Student: The target is large ribosomal subunit protein bL25 from Paraburkholderia xenovorans.

Target sequence: MKVVAFERSLQGTGASRRLRNSGKTPGIVYGAGAETQLVELDHNALWHALKKEVFHSSILDLEVAGKSQQVLLRDVQYHPFRQLVLHVDFQRVDAKKKLHTKVPLHFLNQETNPAVKLSSAVISHVINEIEIECLPSALPEFLEVDLATIEAGHSVHAKDIKLPAGVTLVAHVEAENPVIAAATIPAGAIAEGEAAAAEGEGETPAA

Starting minibinder: GSSEDFDYEEMERELEEMERKMEYLDPDQREYLRKLIERLKREAKYGGDPEDIREFFEYIKILFREWLN

Predicted structure:
Amino acid sequence: MKVVAFERSLQGTGASRRLRNSGKTPGIVYGAGAETQLVELDHNALWHALKKEVFHSSILDLEVAGKSQQVLLRDVQYHPFRQLVLHVDFQRVDAKKKLHTKVPLHFLNQETNPAVKLSSAVISHVINEIEIECLPSALPEFLEVDLATIEAGHSVHAKDIKLPAGVTLVAHVEAENPVIAAATIPAGAIAEGEAAAAEGEGETPAA
Amino acid sequence: GSSEDFDYEEMERELEEMERKMEYLDPDQREYLRKLIERLKREAKYGGDPEDIREFFEYIKILFREWLN
């Protein structure tokens, strides 16, 4: 995804306020052994890009003064009351170094899950993104979590995620091993669900 | 020194000084800088690459200086 930015030399809170009033968003680009660049971006273009999931989770092609570089979006400062981006920062990608970033979780096949269909189980998505470590070349846009076979009363944890080659969970996530999805049966449905589960290992073939 | 010899204790001392001066920033700037500092501390605690930590800390200092002006 391409992002266009321009160098800026003016600094300070007053200069940044004037920049925003002219429809630009101040930003900073850092990392990969190069000097930190002060940049500005078109606010409307940035606002619309920030609405896209992939803008937050993938490597971006940032063009500054006609020169392109690969970056990750790291932090965004939003105005508390207005639809206005106050500041944005990007980290340059080093192809030889592992990076840490959050990627969204895409939950699949829960509507065909026998516990949901036969036992009236409800699946809650506790966490919708997770922080991973990988080389830039291995960075996925999202991670898929297959919920077709989760049983009522059970949970899927971070370590249960099927990670692509070259991708690992960051150390603090692996240590915490948080719940990312859980299947529960509402109290009124428990007896019916237990009967359906007890009838066999072979749930409906449509699952 | 070099990125291999990054001085985490000096970073902590500089962060303490920065935190004392944060009262001179606008509330929104303080909140954003606090978020960045928390990310920096988490990366340092969980054994992040010292070079990345150094570069992120330098960025935080540049942003802080920009906002004090």

All structures and effects on binding here are computed predictions, not measurements.

What does R42L+D49L do to the binder?

Tutor: Predicted affinity is far lower, so the starting design remains the baseline. There, binder Arg42 in helix 2 rests against target His172, and binder Asp49, in the following loop, forms a salt bridge with target Lys97. The mutant cannot be placed reliably on the target. Leucine cannot pair with lysine's charge, which may contribute, but either mutation could be responsible.

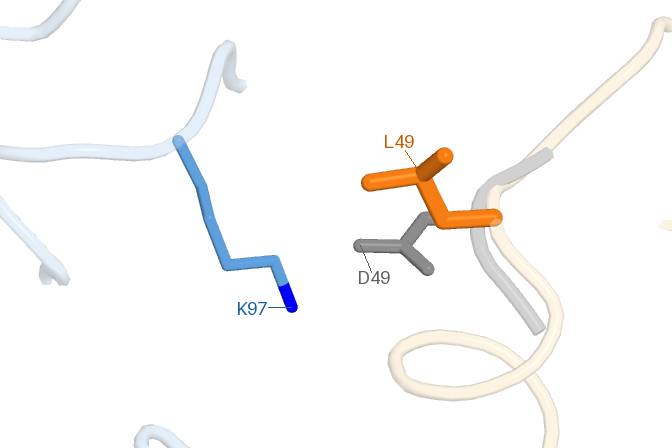
D49L, laid onto the earlier design's pose near target Lys97, with the old side chain gray, the new one orange and target residues blue. Here and below, any dashes link polar atoms that lie close in one sampled model; only those that persist from model to model count as bonds in the text.

Student: What about Y32N+N69K?

Tutor: This also gives much lower predicted affinity and is dropped. Binder Tyr32 in helix 2 lies along target strand residues Asp75, Val76 and Gln77, and hydrogen bonds to the Asp75 backbone. The binder's terminal Asn69 only grazes target Gly12 and Thr13. No dependable bound arrangement emerges for the mutant. Trading a broad ring for a small amide is the likelier cause, though the step does not separate the mutations.

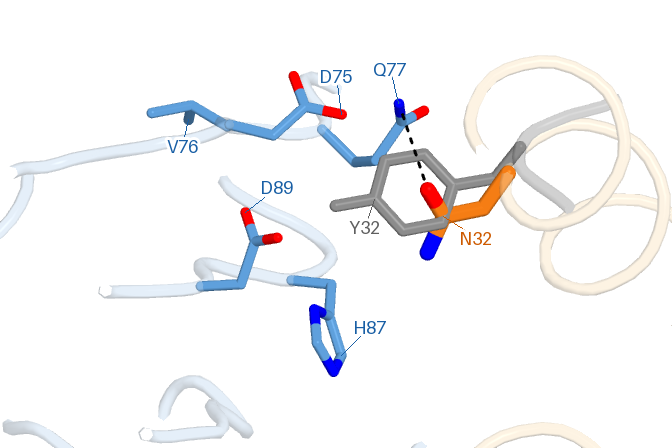
Y32N with target Asp75, Val76, Gln77, His87 and Asp89.

Student: How does D28Y+E55D fare?

Tutor: Predicted affinity is higher, and both mutations enter the baseline. In binder helix 2, Tyr28 does what aspartate did, leaning on target Pro80 and hydrogen bonding through its own backbone to target Gln77. In helix 3, the shorter Asp55 keeps glutamate's contact with target Gly31 and its hydrogen bonds to the backbone of target Ala32 and Gly33. These unchanged contacts do not explain the gain, and neither mutation can be credited alone.

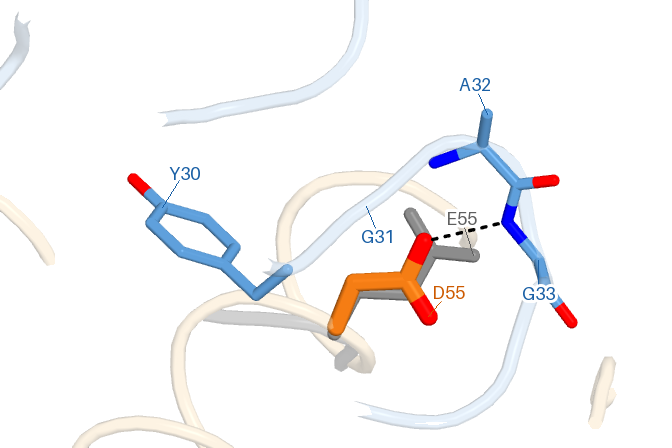
E55D beside target Tyr30, Gly31, Ala32 and Gly33.

Student: And the same shortening elsewhere, E66D?

Tutor: Here it lowers predicted affinity, so Glu66 stays. From binder helix 3, glutamate forms a salt bridge with target Arg8 and sits against target Gln11 and Gly12. Aspartate merely brushes target Gly12 and Thr13, and elsewhere binder Tyr46 loses its contact with target Ala171. Since the charge is the same, the position probably needs glutamate's extra reach.

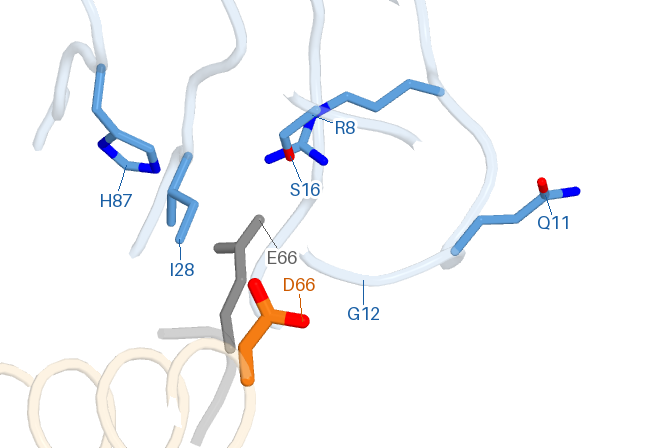
E66D with nearby target residues, including Arg8, Gln11, Gly12 and Ser16.

Student: What happens with R54Y+F56A?

Tutor: The pair has lower predicted affinity and is not kept. Both positions are in binder helix 3, where neither arginine nor tyrosine at 54 consistently meets the target. Phe56, however, lies against target Tyr30, which alanine hardly reaches. Binder Arg39 also stops resting on target Arg74. Losing the aromatic contact is a plausible cause, although an indirect effect of R54Y cannot be excluded.

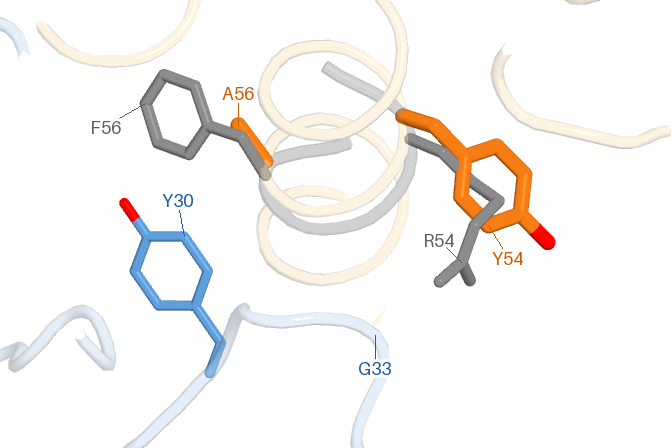
R54Y+F56A with target Tyr30 and Gly33.

Student: What does E51D+E66F give?

Tutor: A far lower predicted affinity, leaving the baseline as it is. Both binder glutamates make salt bridges from helix 3, Glu51 with target Lys97 and Glu66 with target Arg8. The mutant's placement is too uncertain to describe new contacts. Phenylalanine puts an uncharged ring where Arg8 had an acidic partner, so a loss would fit the E66D result, but shortening residue 51 may contribute too.

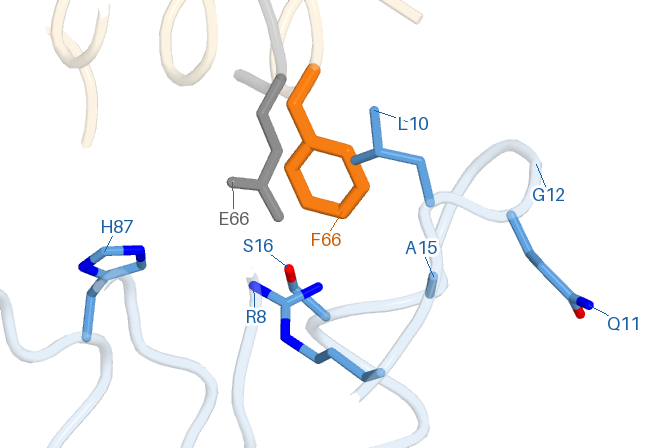
E66F among target residues including Arg8, Leu10, Gln11 and Ser16.

Student: How about Y59M?

Tutor: Predicted affinity is far higher, making this the new baseline. In binder helix 3, Tyr59 sits against target strand residues Ile28, Tyr30 and Asp89, and hydrogen bonds to Asp89. Methionine keeps the same neighbors without that bond.

Student: Why might giving up a hydrogen bond help?

Tutor: The contacts alone do not say. A flexible, nonpolar chain may fit against Ile28 and Tyr30 better than a rigid ring, and an interface hydrogen bond often adds little because it replaces bonds to water. Target Asp89 also still has a partner in this design, the binder's Tyr32.

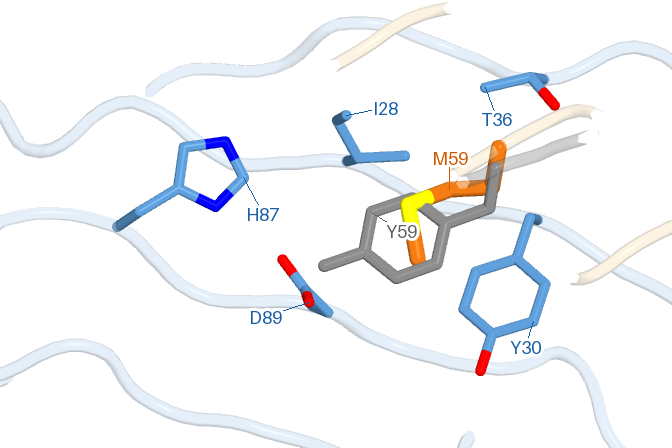
Y59M with target Ile28, Tyr30, Thr36, His87 and Asp89.

Student: What is the effect of G48Y?

Tutor: Predicted affinity is about the same, and the mutation is not carried forward. Gly48, in the binder loop between helices 2 and 3, has no persistent target contact. Tyrosine reaches target His100 and Val170 and hydrogen bonds to His172. Meanwhile, hydrogen bonds disappear between binder Arg39 and target Tyr30, and between binder Glu66 and target Ser16. The gains and losses may cancel, or the new contacts may be worth little.

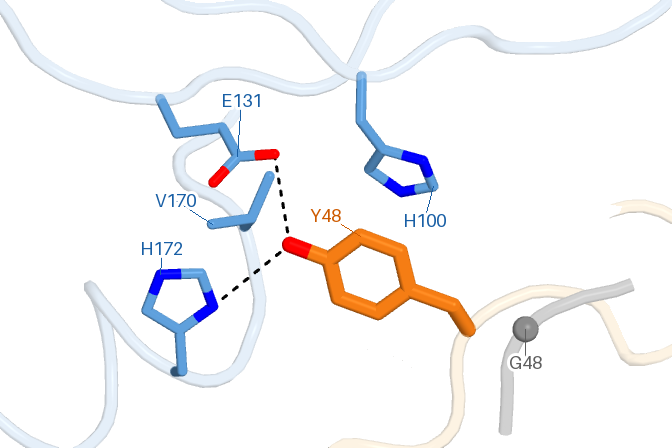
G48Y with target His100, Glu131, Val170 and His172.

Student: And in the combination G48Y+N69Q?

Tutor: Again predicted affinity hardly moves, and the baseline stands. Binder Tyr48 touches target His100. At the binder's end, Gln69 hydrogen bonds to target Gln11, whereas the shorter asparagine only skims target Gly12 and Thr13. Both added contacts come from loop positions, whose mobility may limit their value.

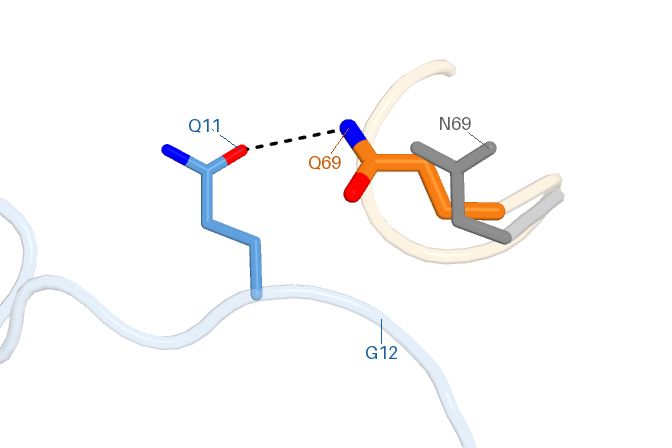
N69Q, from the G48Y+N69Q variant, with target Gln11 and Gly12.

Student: What about G48Y+E51R?

Tutor: It is level with the baseline in predicted affinity, so neither mutation is adopted. Binder Tyr48 again meets target His100. Binder Glu51, which formed a salt bridge earlier, has only a glancing contact with target Lys97 in this baseline, as does the arginine replacing it. That may be why reversing the charge is tolerated.

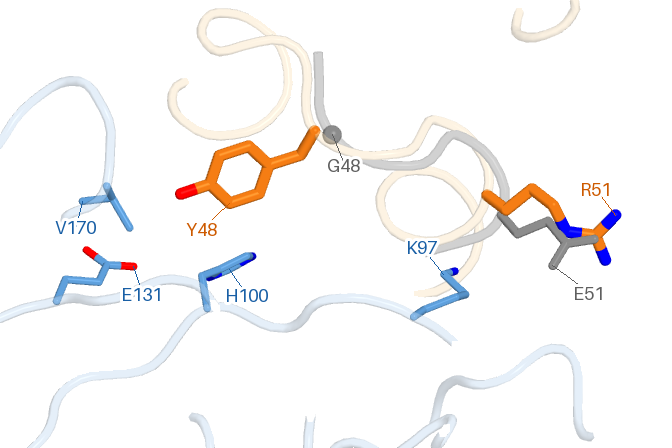
G48Y+E51R with target Lys97, His100, Glu131 and Val170.

Student: What does N69Q do by itself?

Tutor: It leaves predicted affinity essentially unchanged, and Asn69 stays. The binder's glutamine lightly brushes target Gln11, Gly12 and Thr13, little more than asparagine manages. The hydrogen bond seen in G48Y+N69Q is absent, suggesting that it is not a dependable anchor.

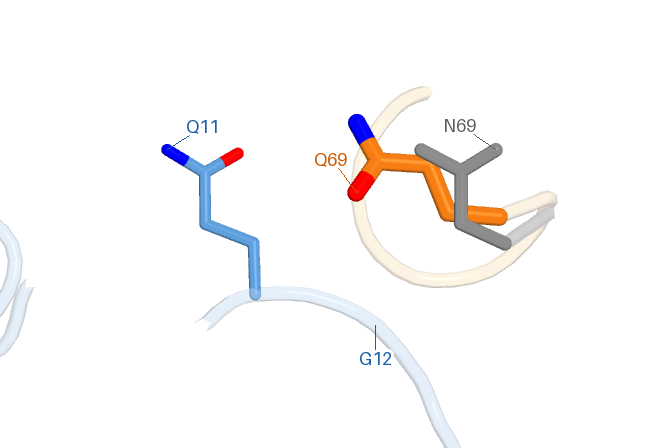
N69Q alone, beside target Gln11 and Gly12.

Student: How does G48Y+D49E compare?

Tutor: Predicted affinity is similar, so the baseline holds. In the binder loop, Tyr48 adds its contact with target His100, but Glu49 scarcely meets target Lys97 and loses aspartate's salt bridge. That bridge may be dispensable here, perhaps because binder Asp52 also pairs with Lys97, or the tyrosine may be masking a loss.

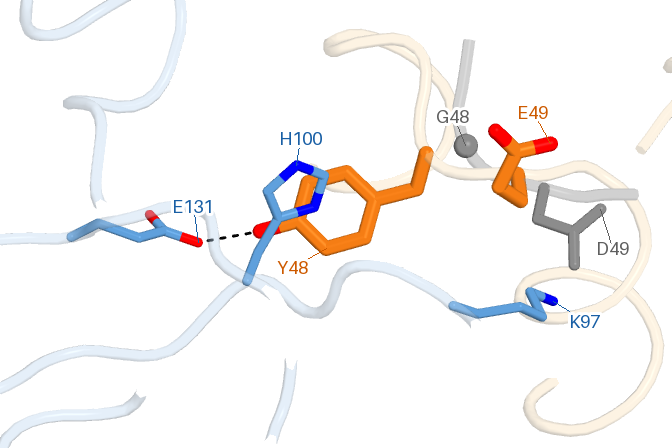
G48Y+D49E with target Lys97, His100 and Glu131.

Student: And D5Y?

Tutor: There is no appreciable change in predicted affinity, and Asp5 is retained. The position is in the binder's opening loop, where neither side chain engages the target consistently, so a neutral result makes sense.

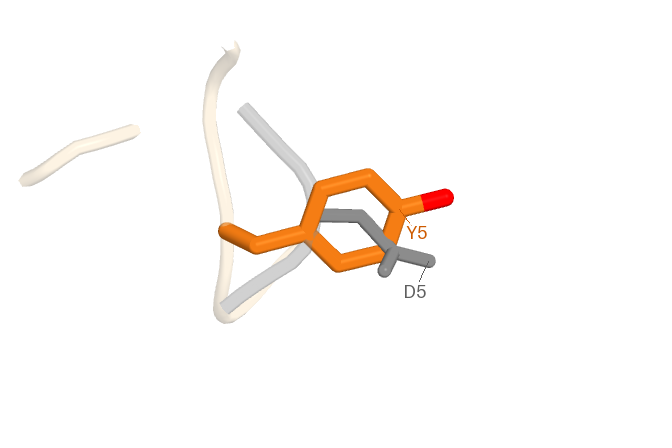
D5Y, with no target residue close enough to be drawn.

Student: What comes of R39W?

Tutor: Predicted affinity stays about level, and the mutation is set aside. Arg39 in binder helix 2 hydrogen bonds to target Tyr30 and forms a salt bridge with target Asp75, but lies near the like charge of target Arg74. Tryptophan instead rests against target Arg74 and Glu131, hydrogen bonding to the latter. Binder Lys35 also gains contact with target Asp75, and binder Glu43 settles against target His100 with a hydrogen bond. One set of interactions seems to substitute for another.

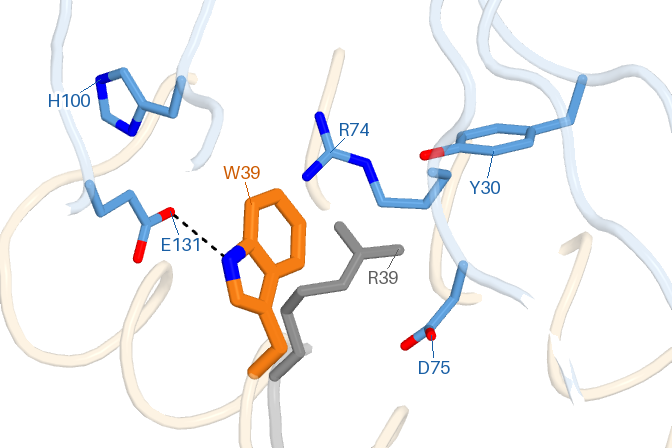
R39W with target Tyr30, Arg74, Asp75, His100 and Glu131.

Student: And R39K at the same position?

Tutor: Lysine gives much the same predicted affinity, so the binder keeps Arg39. Lys39 preserves the salt bridge with target Asp75 and lies against that residue, while its hydrogen bond goes to the backbone of target Arg74 instead of to Tyr30. Together with tryptophan, this suggests that the position accepts various large side chains able to donate a hydrogen bond, charged or not.

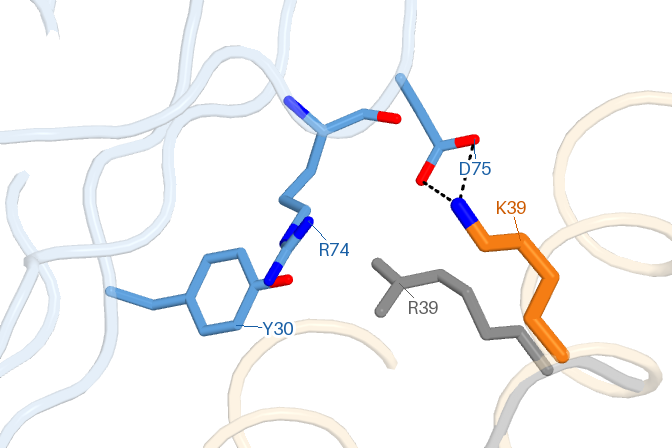
R39K with target Tyr30, Arg74 and Asp75.

Student: Which design is best overall?

Tutor: The one carrying D28Y+E55D+Y59M, whose predicted affinity is far higher than the starting design's and whose interface is modelled with confidence.

Final sequence: GSSEDFDYEEMERELEEMERKMEYLDPYQREYLRKLIERLKREAKYGGDPEDIRDFFEMIKILFREWLN

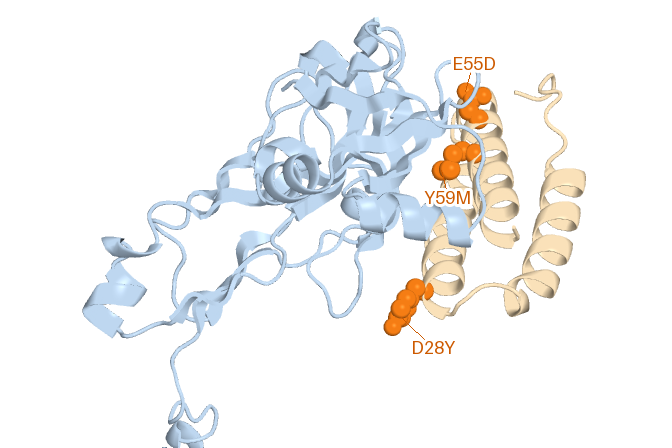
The whole final complex, with the target pale blue, the binder pale orange and the side chains changed by D28Y+E55D+Y59M as orange spheres.

Student: So what does this target want from a binder?

Tutor: The predictions favor a nonpolar face on binder helix 3, with Phe56 on target Tyr30, Met59 on Ile28 and Tyr30, and the unvaried Ile62 and Leu63 covering target Thr36, Ile28 and His87. Methionine over tyrosine at 59 is the clearest single gain. On helix 2, they favor keeping aromatic Tyr32 along the target strand from Asp75 to Gln77.

Around that center, they favor well-placed acids: binder Glu66 reaching target Arg8, Asp49 and Asp52 beside target Lys97, and Asp55 at the backbone of target Ala32 and Gly33. Asp55 and Tyr28 are supported only as a pair.

They argue against shortening Glu66 and, less directly because the mutations came in pairs, against shrinking Tyr32 or Phe56, putting phenylalanine at 66, or placing leucines at both 42 and 49. The mutations tried at binder positions 5, 39 and 48, along with N69Q, leave predicted affinity about the same, so an added contact does not by itself make a better design.